# Substitutions in a nanobody directed at an EfeO-type cupredoxin-like domain

The target was an EfeO-type cupredoxin-like domain-containing protein from a Thermoleophilaceae bacterium.

Target sequence: MRAASVLLFAGASILSAGCSDAPDDRPARSVTVPPSKAVEIRAEEYRFDPGRVVVKEAGAGARLRIVMRNRGKLAHNLNVRKEDRDLASIRSFPPGQERAVSASLTPGDYELVCTVADHEDLGMVGKLEVR

Starting nanobody, numbered sequentially: QVQLQESGGGLVQPGGSLRLSCIASGRYVGSYYYGWFRQVPGKERTFVSGISRTGRITYYVNSVKGRFTISRDRAKNTVYLQMNSLKPEDTAVYYCAAWGIFSGEDYWGQGTQVTVSS

This is the structural model for those sequences.
């Protein structure tokens, strides 16, 4: 038995509070974009899609435009975080709307985090890698 | 990639206590769920306890509820399992694990032996 299968199954079973509100166990989508293209993210309960964004060819850094659409049923926000510091944020906003933020980021590993209520503990965390 | 290092296992008598530690290092270690699994020789690993990324949500298998407490220190990237009122049936190799929302991203430590015997 592979550790990944046991861990994922156990985690999913333990985290389910209700089938309709449980996170989808589909693999997180990854996209790669140049720094000149807007990073487009969809939010729902409780995930970002894509869950991983790679910004390639950023050189010494890039000014990124991040656009989020709320496709969920609840308000969501977005925080671009490194080492538990928020470097850019989109304040929470209602379903069906979109918002944007610009962030100047150097090469490195960043988190995308929704800090509304307990959403980050329910899995609403993504990766943003600047290369 | 995440590396996990367990410590704190040992031999104790029934009714005794142990505290297991798991130090995480690598990329995105703050983003993952962490937990403990245990394995008796000849059997599959089974879930024991888990904790969410902020530490606010904890999970326990029924057989350890009230006896075991999971916690984490995010600043030290360390997860703890306080094991009280230990019983012979708690004897196993205990593994620290990390998992998240990304397919194929599960990580395991090497395990630490816990033996409960007179």
């Amino acid at each position: 038995m592979r550790a990944a299968s046991v861990l994922l199954f156990a985690g999913a079973s333990i985290l389910s509070a209700g089938c309709s509100d449980a996170p989808d166990d589909r693999p997180a989508r990854s996209v790669t974009v140049p720094p000149s293209k807007a990073v487009e993210i969809r939010a729902e309960e409780y995930r970002f899609d894509p869950g991983r964004v790679v910004v390639k060819e950023a050189g010494a850094g890039a000014r990124l435009r991040i656009v989020m659409r709320n496709r969920g049923k609840l308000a969501h926000n977005l925080n671009v975080r490194k080492e538990d510091r928020d470097l850019a944020s989109i304040r929470s906003f209602p379903p069906g709307q979109e918002r944007a933020v610009s962030a100047s980021l150097t090469p490195g590993d960043y988190e995308l985090v929704c800090t509304v209520a307990d959403h980050e503990d329910l899995g609403m965390v993504g990766k943003l890698e600047v290369r | 990639q995440v590396q996990l290092q367990e410590s704190g296992g040992g031999l104790v008598q029934p009714g005794g206590s142990l505290r297991l530690s798991c130090i995480a290092s690598g990329r995105y270690v703050g983003s993952y769920y962490y937990g403990w699994f245990r394995q008796v020789p000849g059997k599959e690993r089974t879930f024991v306890s888990g904790i969410s990324r902020t530490g606010r949500i904890t999970y326990y298998v029924n057989s350890v509820k009230g006896r075991f407490t999971i916690s984490r220190d995010r600043a030290k990237n360390t997860v703890y399992l306080q094991m009280n009122s230990l019983k012979p049936e708690d004897t196993a190799v205990y593994y620290c694990a990390a998992w998240g929302i990304f397919s194929g991203e599960d990580y395991w430590g090497q395990g630490t032996q816990v033996t409960v015997s007179s």

All structures and binding effects were predicted computationally, and none was measured experimentally.

1. R53->H, in CDR2, caused a large predicted loss against the starting design, the initial reference. The arginine had formed salt bridges with target E111 and E120 and rested against V125. The mutant could not be placed reliably, perhaps because a shorter, mostly neutral histidine cannot span these acids.

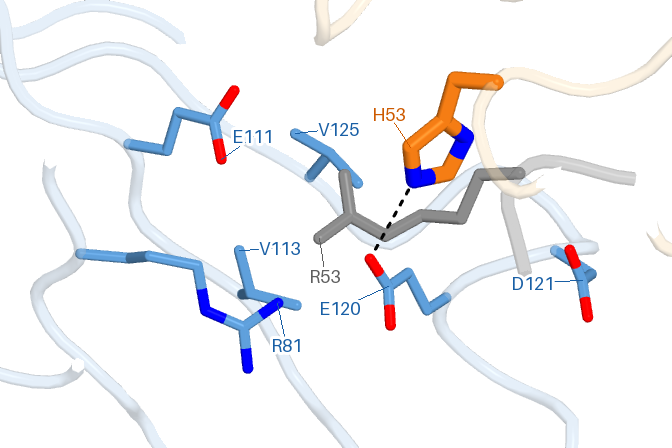
R53->H near target E111, E120 and V125, with the old side chain gray, the new one orange and target residues blue. Dashes in these pictures mark polar contacts in a single prediction; the text goes by what most predictions agree on, which may be fewer bonds.

2. W99->Y and D106->I, both in CDR3, were together predicted to impair binding. Y99 exchanged tryptophan's contact with target L7 for M1, S5 and F9, and I106 also reached F9. The nanobody shifted and its E105 lost a salt bridge to target K127, so the new packing may have come at the expense of contacts elsewhere.

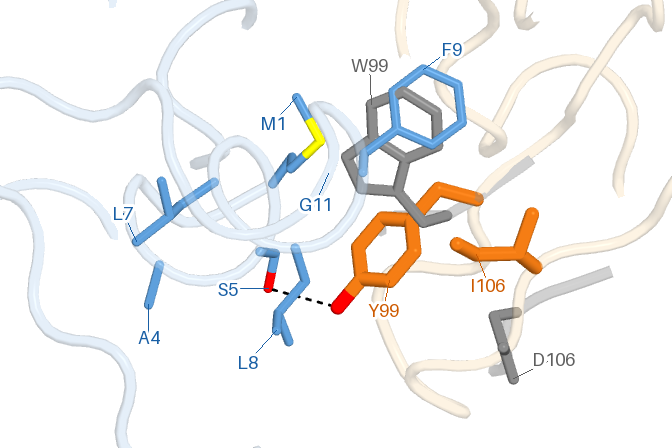
W99->Y and D106->I near target M1, S5, L7 and F9.

3. With Y59->Q in CDR2, predicted affinity rose, and this mutant became the reference. Tyrosine had touched target L15, whereas glutamine lay against L8 and F9 and hydrogen-bonded to their backbone. The pose also moved, bringing binder I101 against target L122 and binder F102 into backbone hydrogen bonding with target A28, which may have contributed.

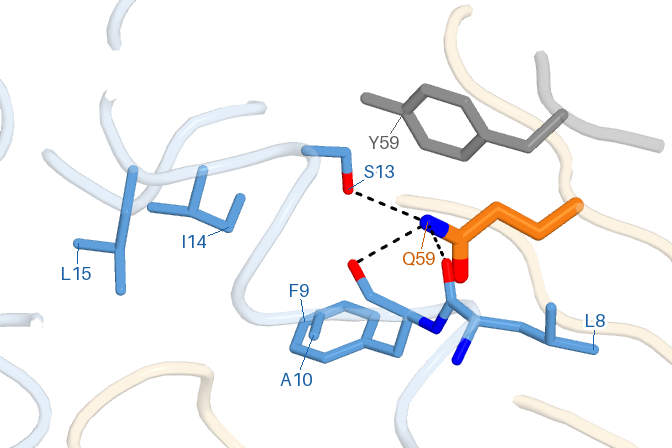
Y59->Q near target L8, F9 and L15.

4. Combining R27->N and Y32->K in CDR1 made predicted affinity fall sharply, leaving no dependable model of the complex. R27 had paired with target D109 and E129, and Y32 had hydrogen-bonded to target K127. Lost charge pairing or repulsion between lysines could each have been responsible.

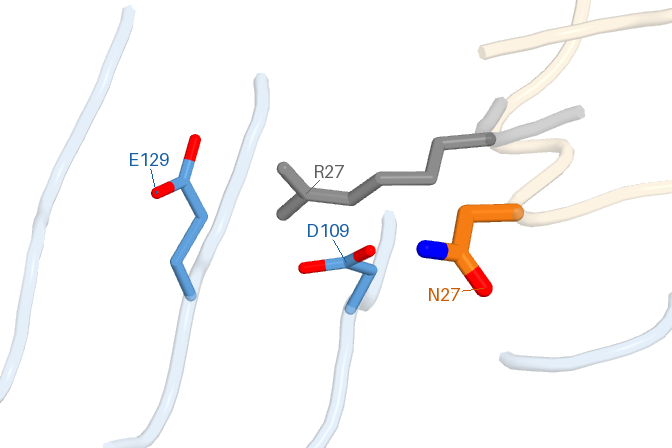
R27->N near target D109 and E129.

5. T54->D with R56->Q, in CDR2, gave a large predicted loss and an uncertain binding position. T54 had hydrogen-bonded to target D121 and touched E120, while R56 had formed a salt bridge with D121. Adding an acid and removing a base probably suited this negative patch poorly, although the effects were not separated.

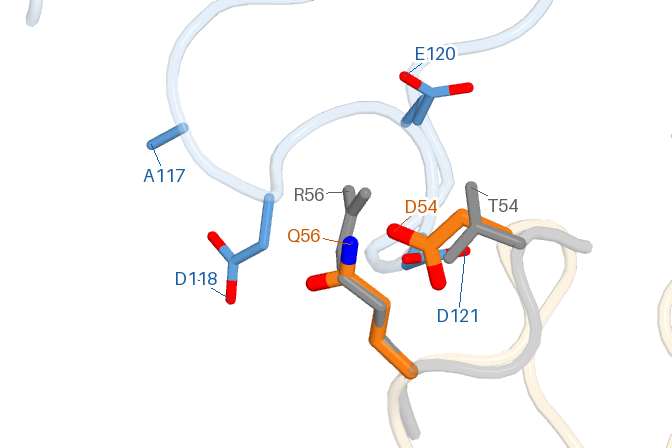
T54->D and R56->Q, laid onto the earlier design's pose, near target E120 and D121.

6. F102->I in CDR3 was predicted to impair binding. Phenylalanine had contacted target R47 and G123 and hydrogen-bonded through its backbone to A28; isoleucine merely lay against A28 and K127. The pose shifted and binder D106 lost its salt bridge to target R2, suggesting that the ring helped seat the loop.

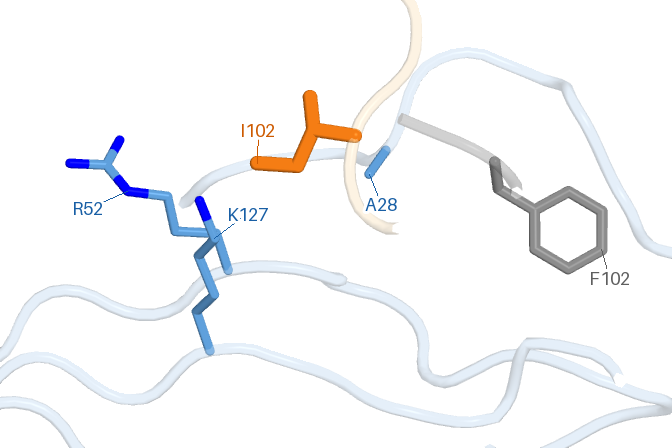
F102->I, with the old binder laid onto the new pose, near target A28 and K127.

7. Predicted affinity fell steeply with T54->R. Arginine gained a salt bridge to target D84, but approached the like-charged R81 and lost threonine's side-chain hydrogen bond to D121. A small hydroxyl-bearing residue apparently fitted here better than a long cation, despite the neighboring acids.

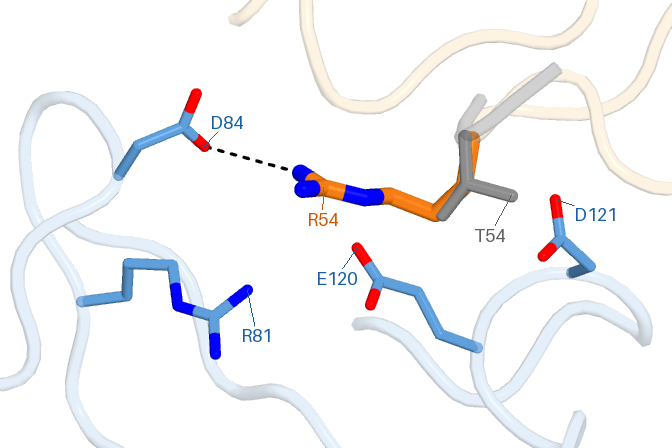
T54->R near target R81, D84, E120 and D121.

8. Y28->V in CDR1 produced a large predicted loss, with no trustworthy placement. Tyrosine had stretched across target D109, Y110, E111, K127 and E129 and hydrogen-bonded to the backbone of Y110 and L128. Valine was probably too small to cover this strand surface.

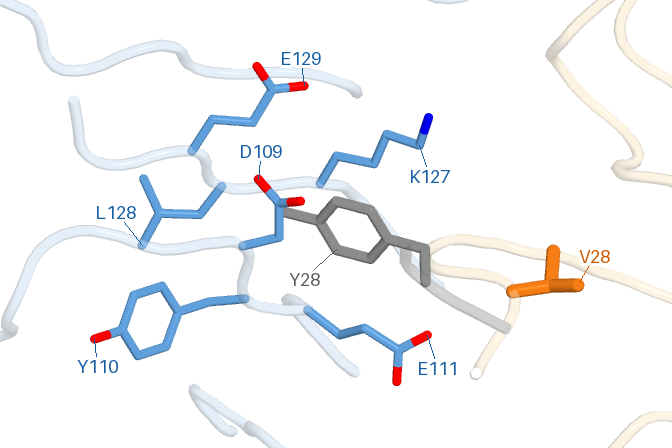
Y28->V near target D109, Y110, E111, K127 and E129.

9. Y28->F and Y33->L, both in CDR1, brought a predicted gain and were carried into the reference. F28 stayed against target D109, K127 and E129 without tyrosine's hydrogen bonds, suggesting that the ring mattered more than the hydroxyl. Neither residue at position 33 touched the target consistently. Binder S31 and G104 gained backbone hydrogen bonds to target E111 and R2, respectively, but neither substitution could be credited alone.

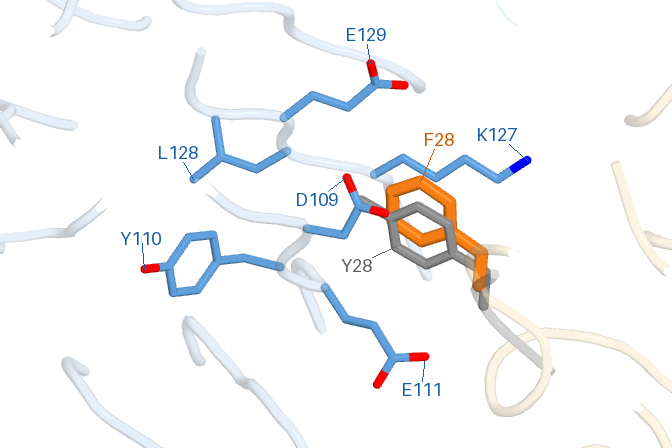
Y28->F near target D109, K127 and E129.

10. The reversion Q59->Y, together with W99->L, lowered predicted affinity. Y59 contacted target L7 and G11 instead of L8, while L99 retained tryptophan's partners, target A3, A4 and L7. The contacts of binder I101 with target L122 and binder G104 with target R2 disappeared. Tyrosine had already fared worse than glutamine at 59, so leucine's role remained unclear.

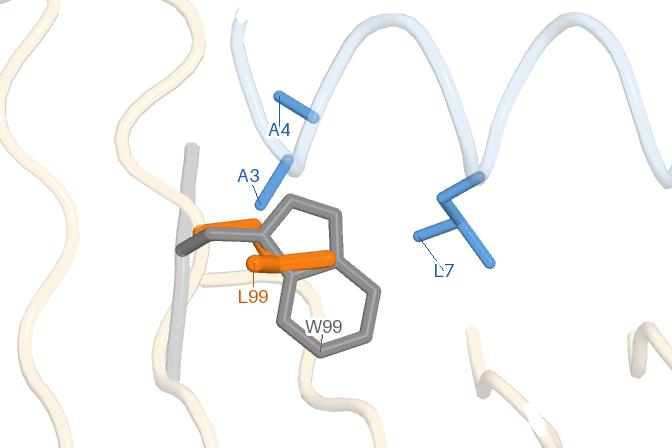
W99->L near target A3, A4 and L7.

11. Y32->W with T54->P was predicted to impair binding severely, and the complex could not be modelled with confidence. Y32 had hydrogen-bonded to target K127, and T54 to target D121. Tryptophan lacks the hydroxyl, and proline has neither a hydroxyl nor a backbone NH, so either substitution might have been disruptive.

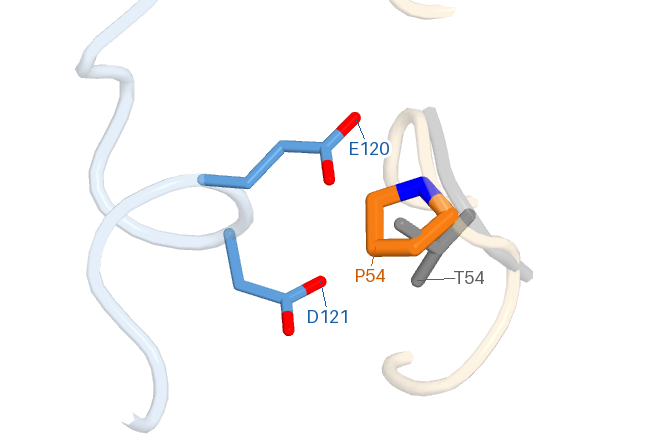
T54->P near target E120 and D121.

12. Y32->W alone also caused a large predicted loss. The hydrogen bond to target K127 vanished, and tryptophan found no stable partner. Binder R56 also lost its salt bridge to target D121, and binder F102 its contacts with target A28 and R47. This substitution could therefore have accounted for the preceding result, leaving proline's effect unknown.

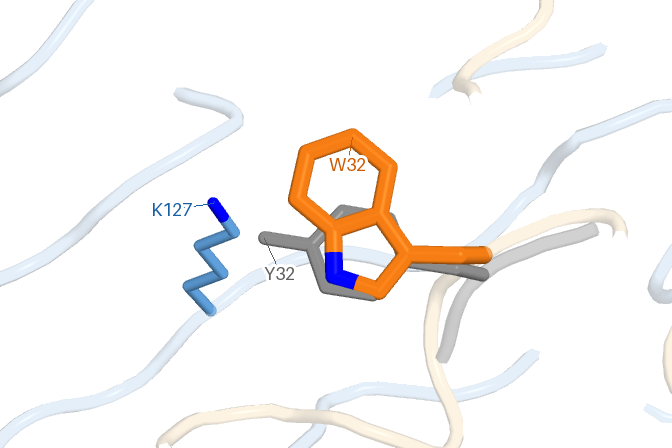
Y32->W near target K127.

13. With S52->K in CDR2, predicted affinity dropped markedly. Serine had hydrogen-bonded to target D121; lysine bonded to that residue's backbone and extended toward L8 and F9 without forming a salt bridge. Binder I101 lost contact with target L122. A long, charged side chain was probably ill suited beside these hydrophobic residues.

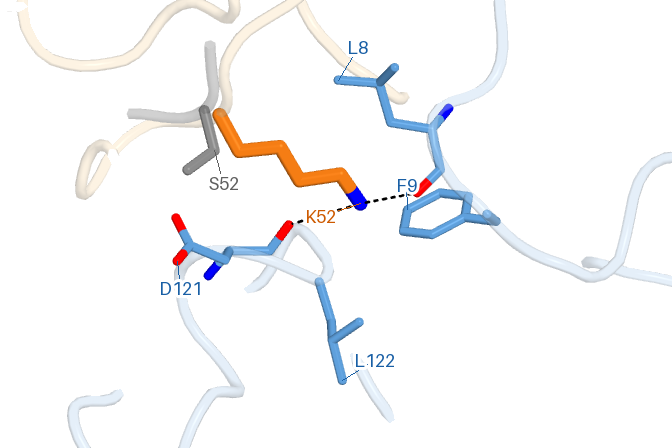
S52->K near target L8, F9, D121 and L122.

14. Q59->L left predicted affinity essentially unchanged and was not retained. Leucine touched target L7 where glutamine had touched L8, and binder G104 lost its backbone hydrogen bond to target R2. Glutamine no longer made its earlier hydrogen bonds in this reference, which may explain why a nonpolar residue served about equally well.

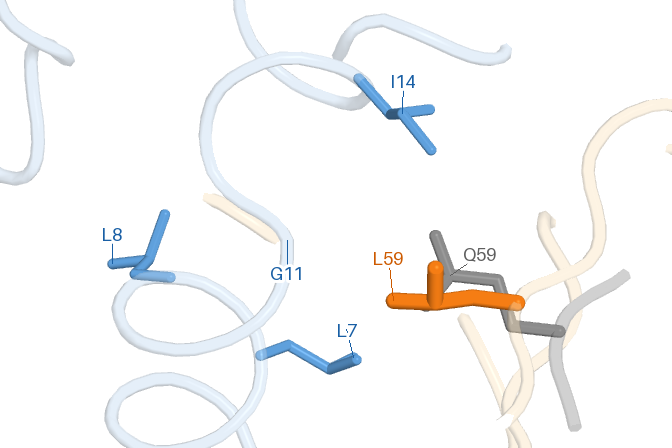
Q59->L near target L7 and L8.

15. S31->T in CDR1 and S103->D in CDR3 were jointly predicted to improve binding, and both were kept. T31 traded serine's hydrogen bonds to target E111 for packing against E111, V125 and K127. S103 had only grazed target R2, whereas D103 made a backbone hydrogen bond to it and a salt bridge to K127. Added packing and charge pairing were both plausible contributors.

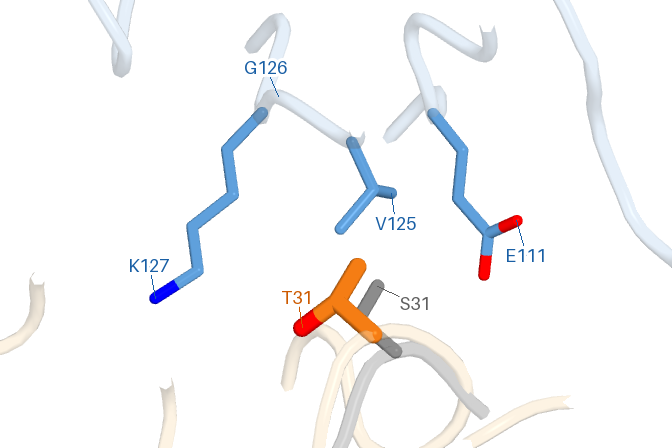
S31->T near target E111, V125 and K127.

This last mutant was the best overall, with a confidently modelled interface and a large predicted gain over the start. It carried Y28->F, S31->T, Y33->L, Y59->Q and S103->D.

Final sequence: QVQLQESGGGLVQPGGSLRLSCIASGRFVGTYLYGWFRQVPGKERTFVSGISRTGRITQYVNSVKGRFTISRDRAKNTVYLQMNSLKPEDTAVYYCAAWGIFDGEDYWGQGTQVTVSS

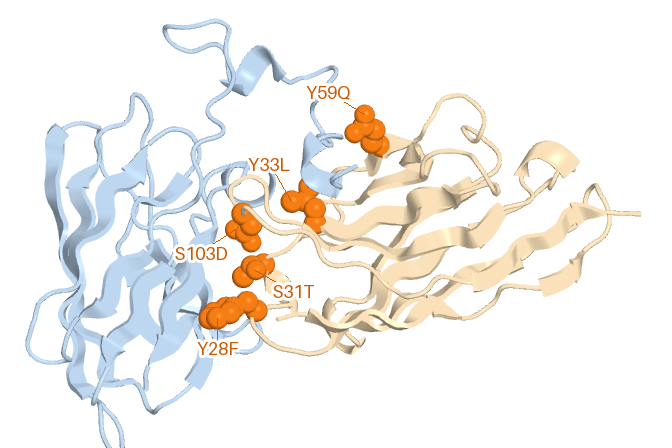
The final complex, with the target pale blue, the binder pale orange and side chains differing from the start as orange spheres.

The predictions favored a binder that surrounded target D121 with small hydroxyl-bearing residues at 52 and 54, and placed arginine at 53 against target E111 and E120. On the strands around target K127, they favored an aromatic ring at binder position 28 and tyrosine at 32, with T31 and D103 supported as a pair. Binder R27 and R56 supplied further salt bridges, although neither was tested alone. In CDR3, phenylalanine was preferred to isoleucine at 102, while W99 and D106 engaged the target's N-terminal segment and were changed only in combinations. At 59, glutamine was preferred to tyrosine, and leucine was comparable to glutamine.

The predictions argued against long cations at binder positions 52 and 54, histidine at 53, valine at 28 and tryptophan at 32. Positive charge near this target's acidic residues appeared useful only where the side chain also fitted.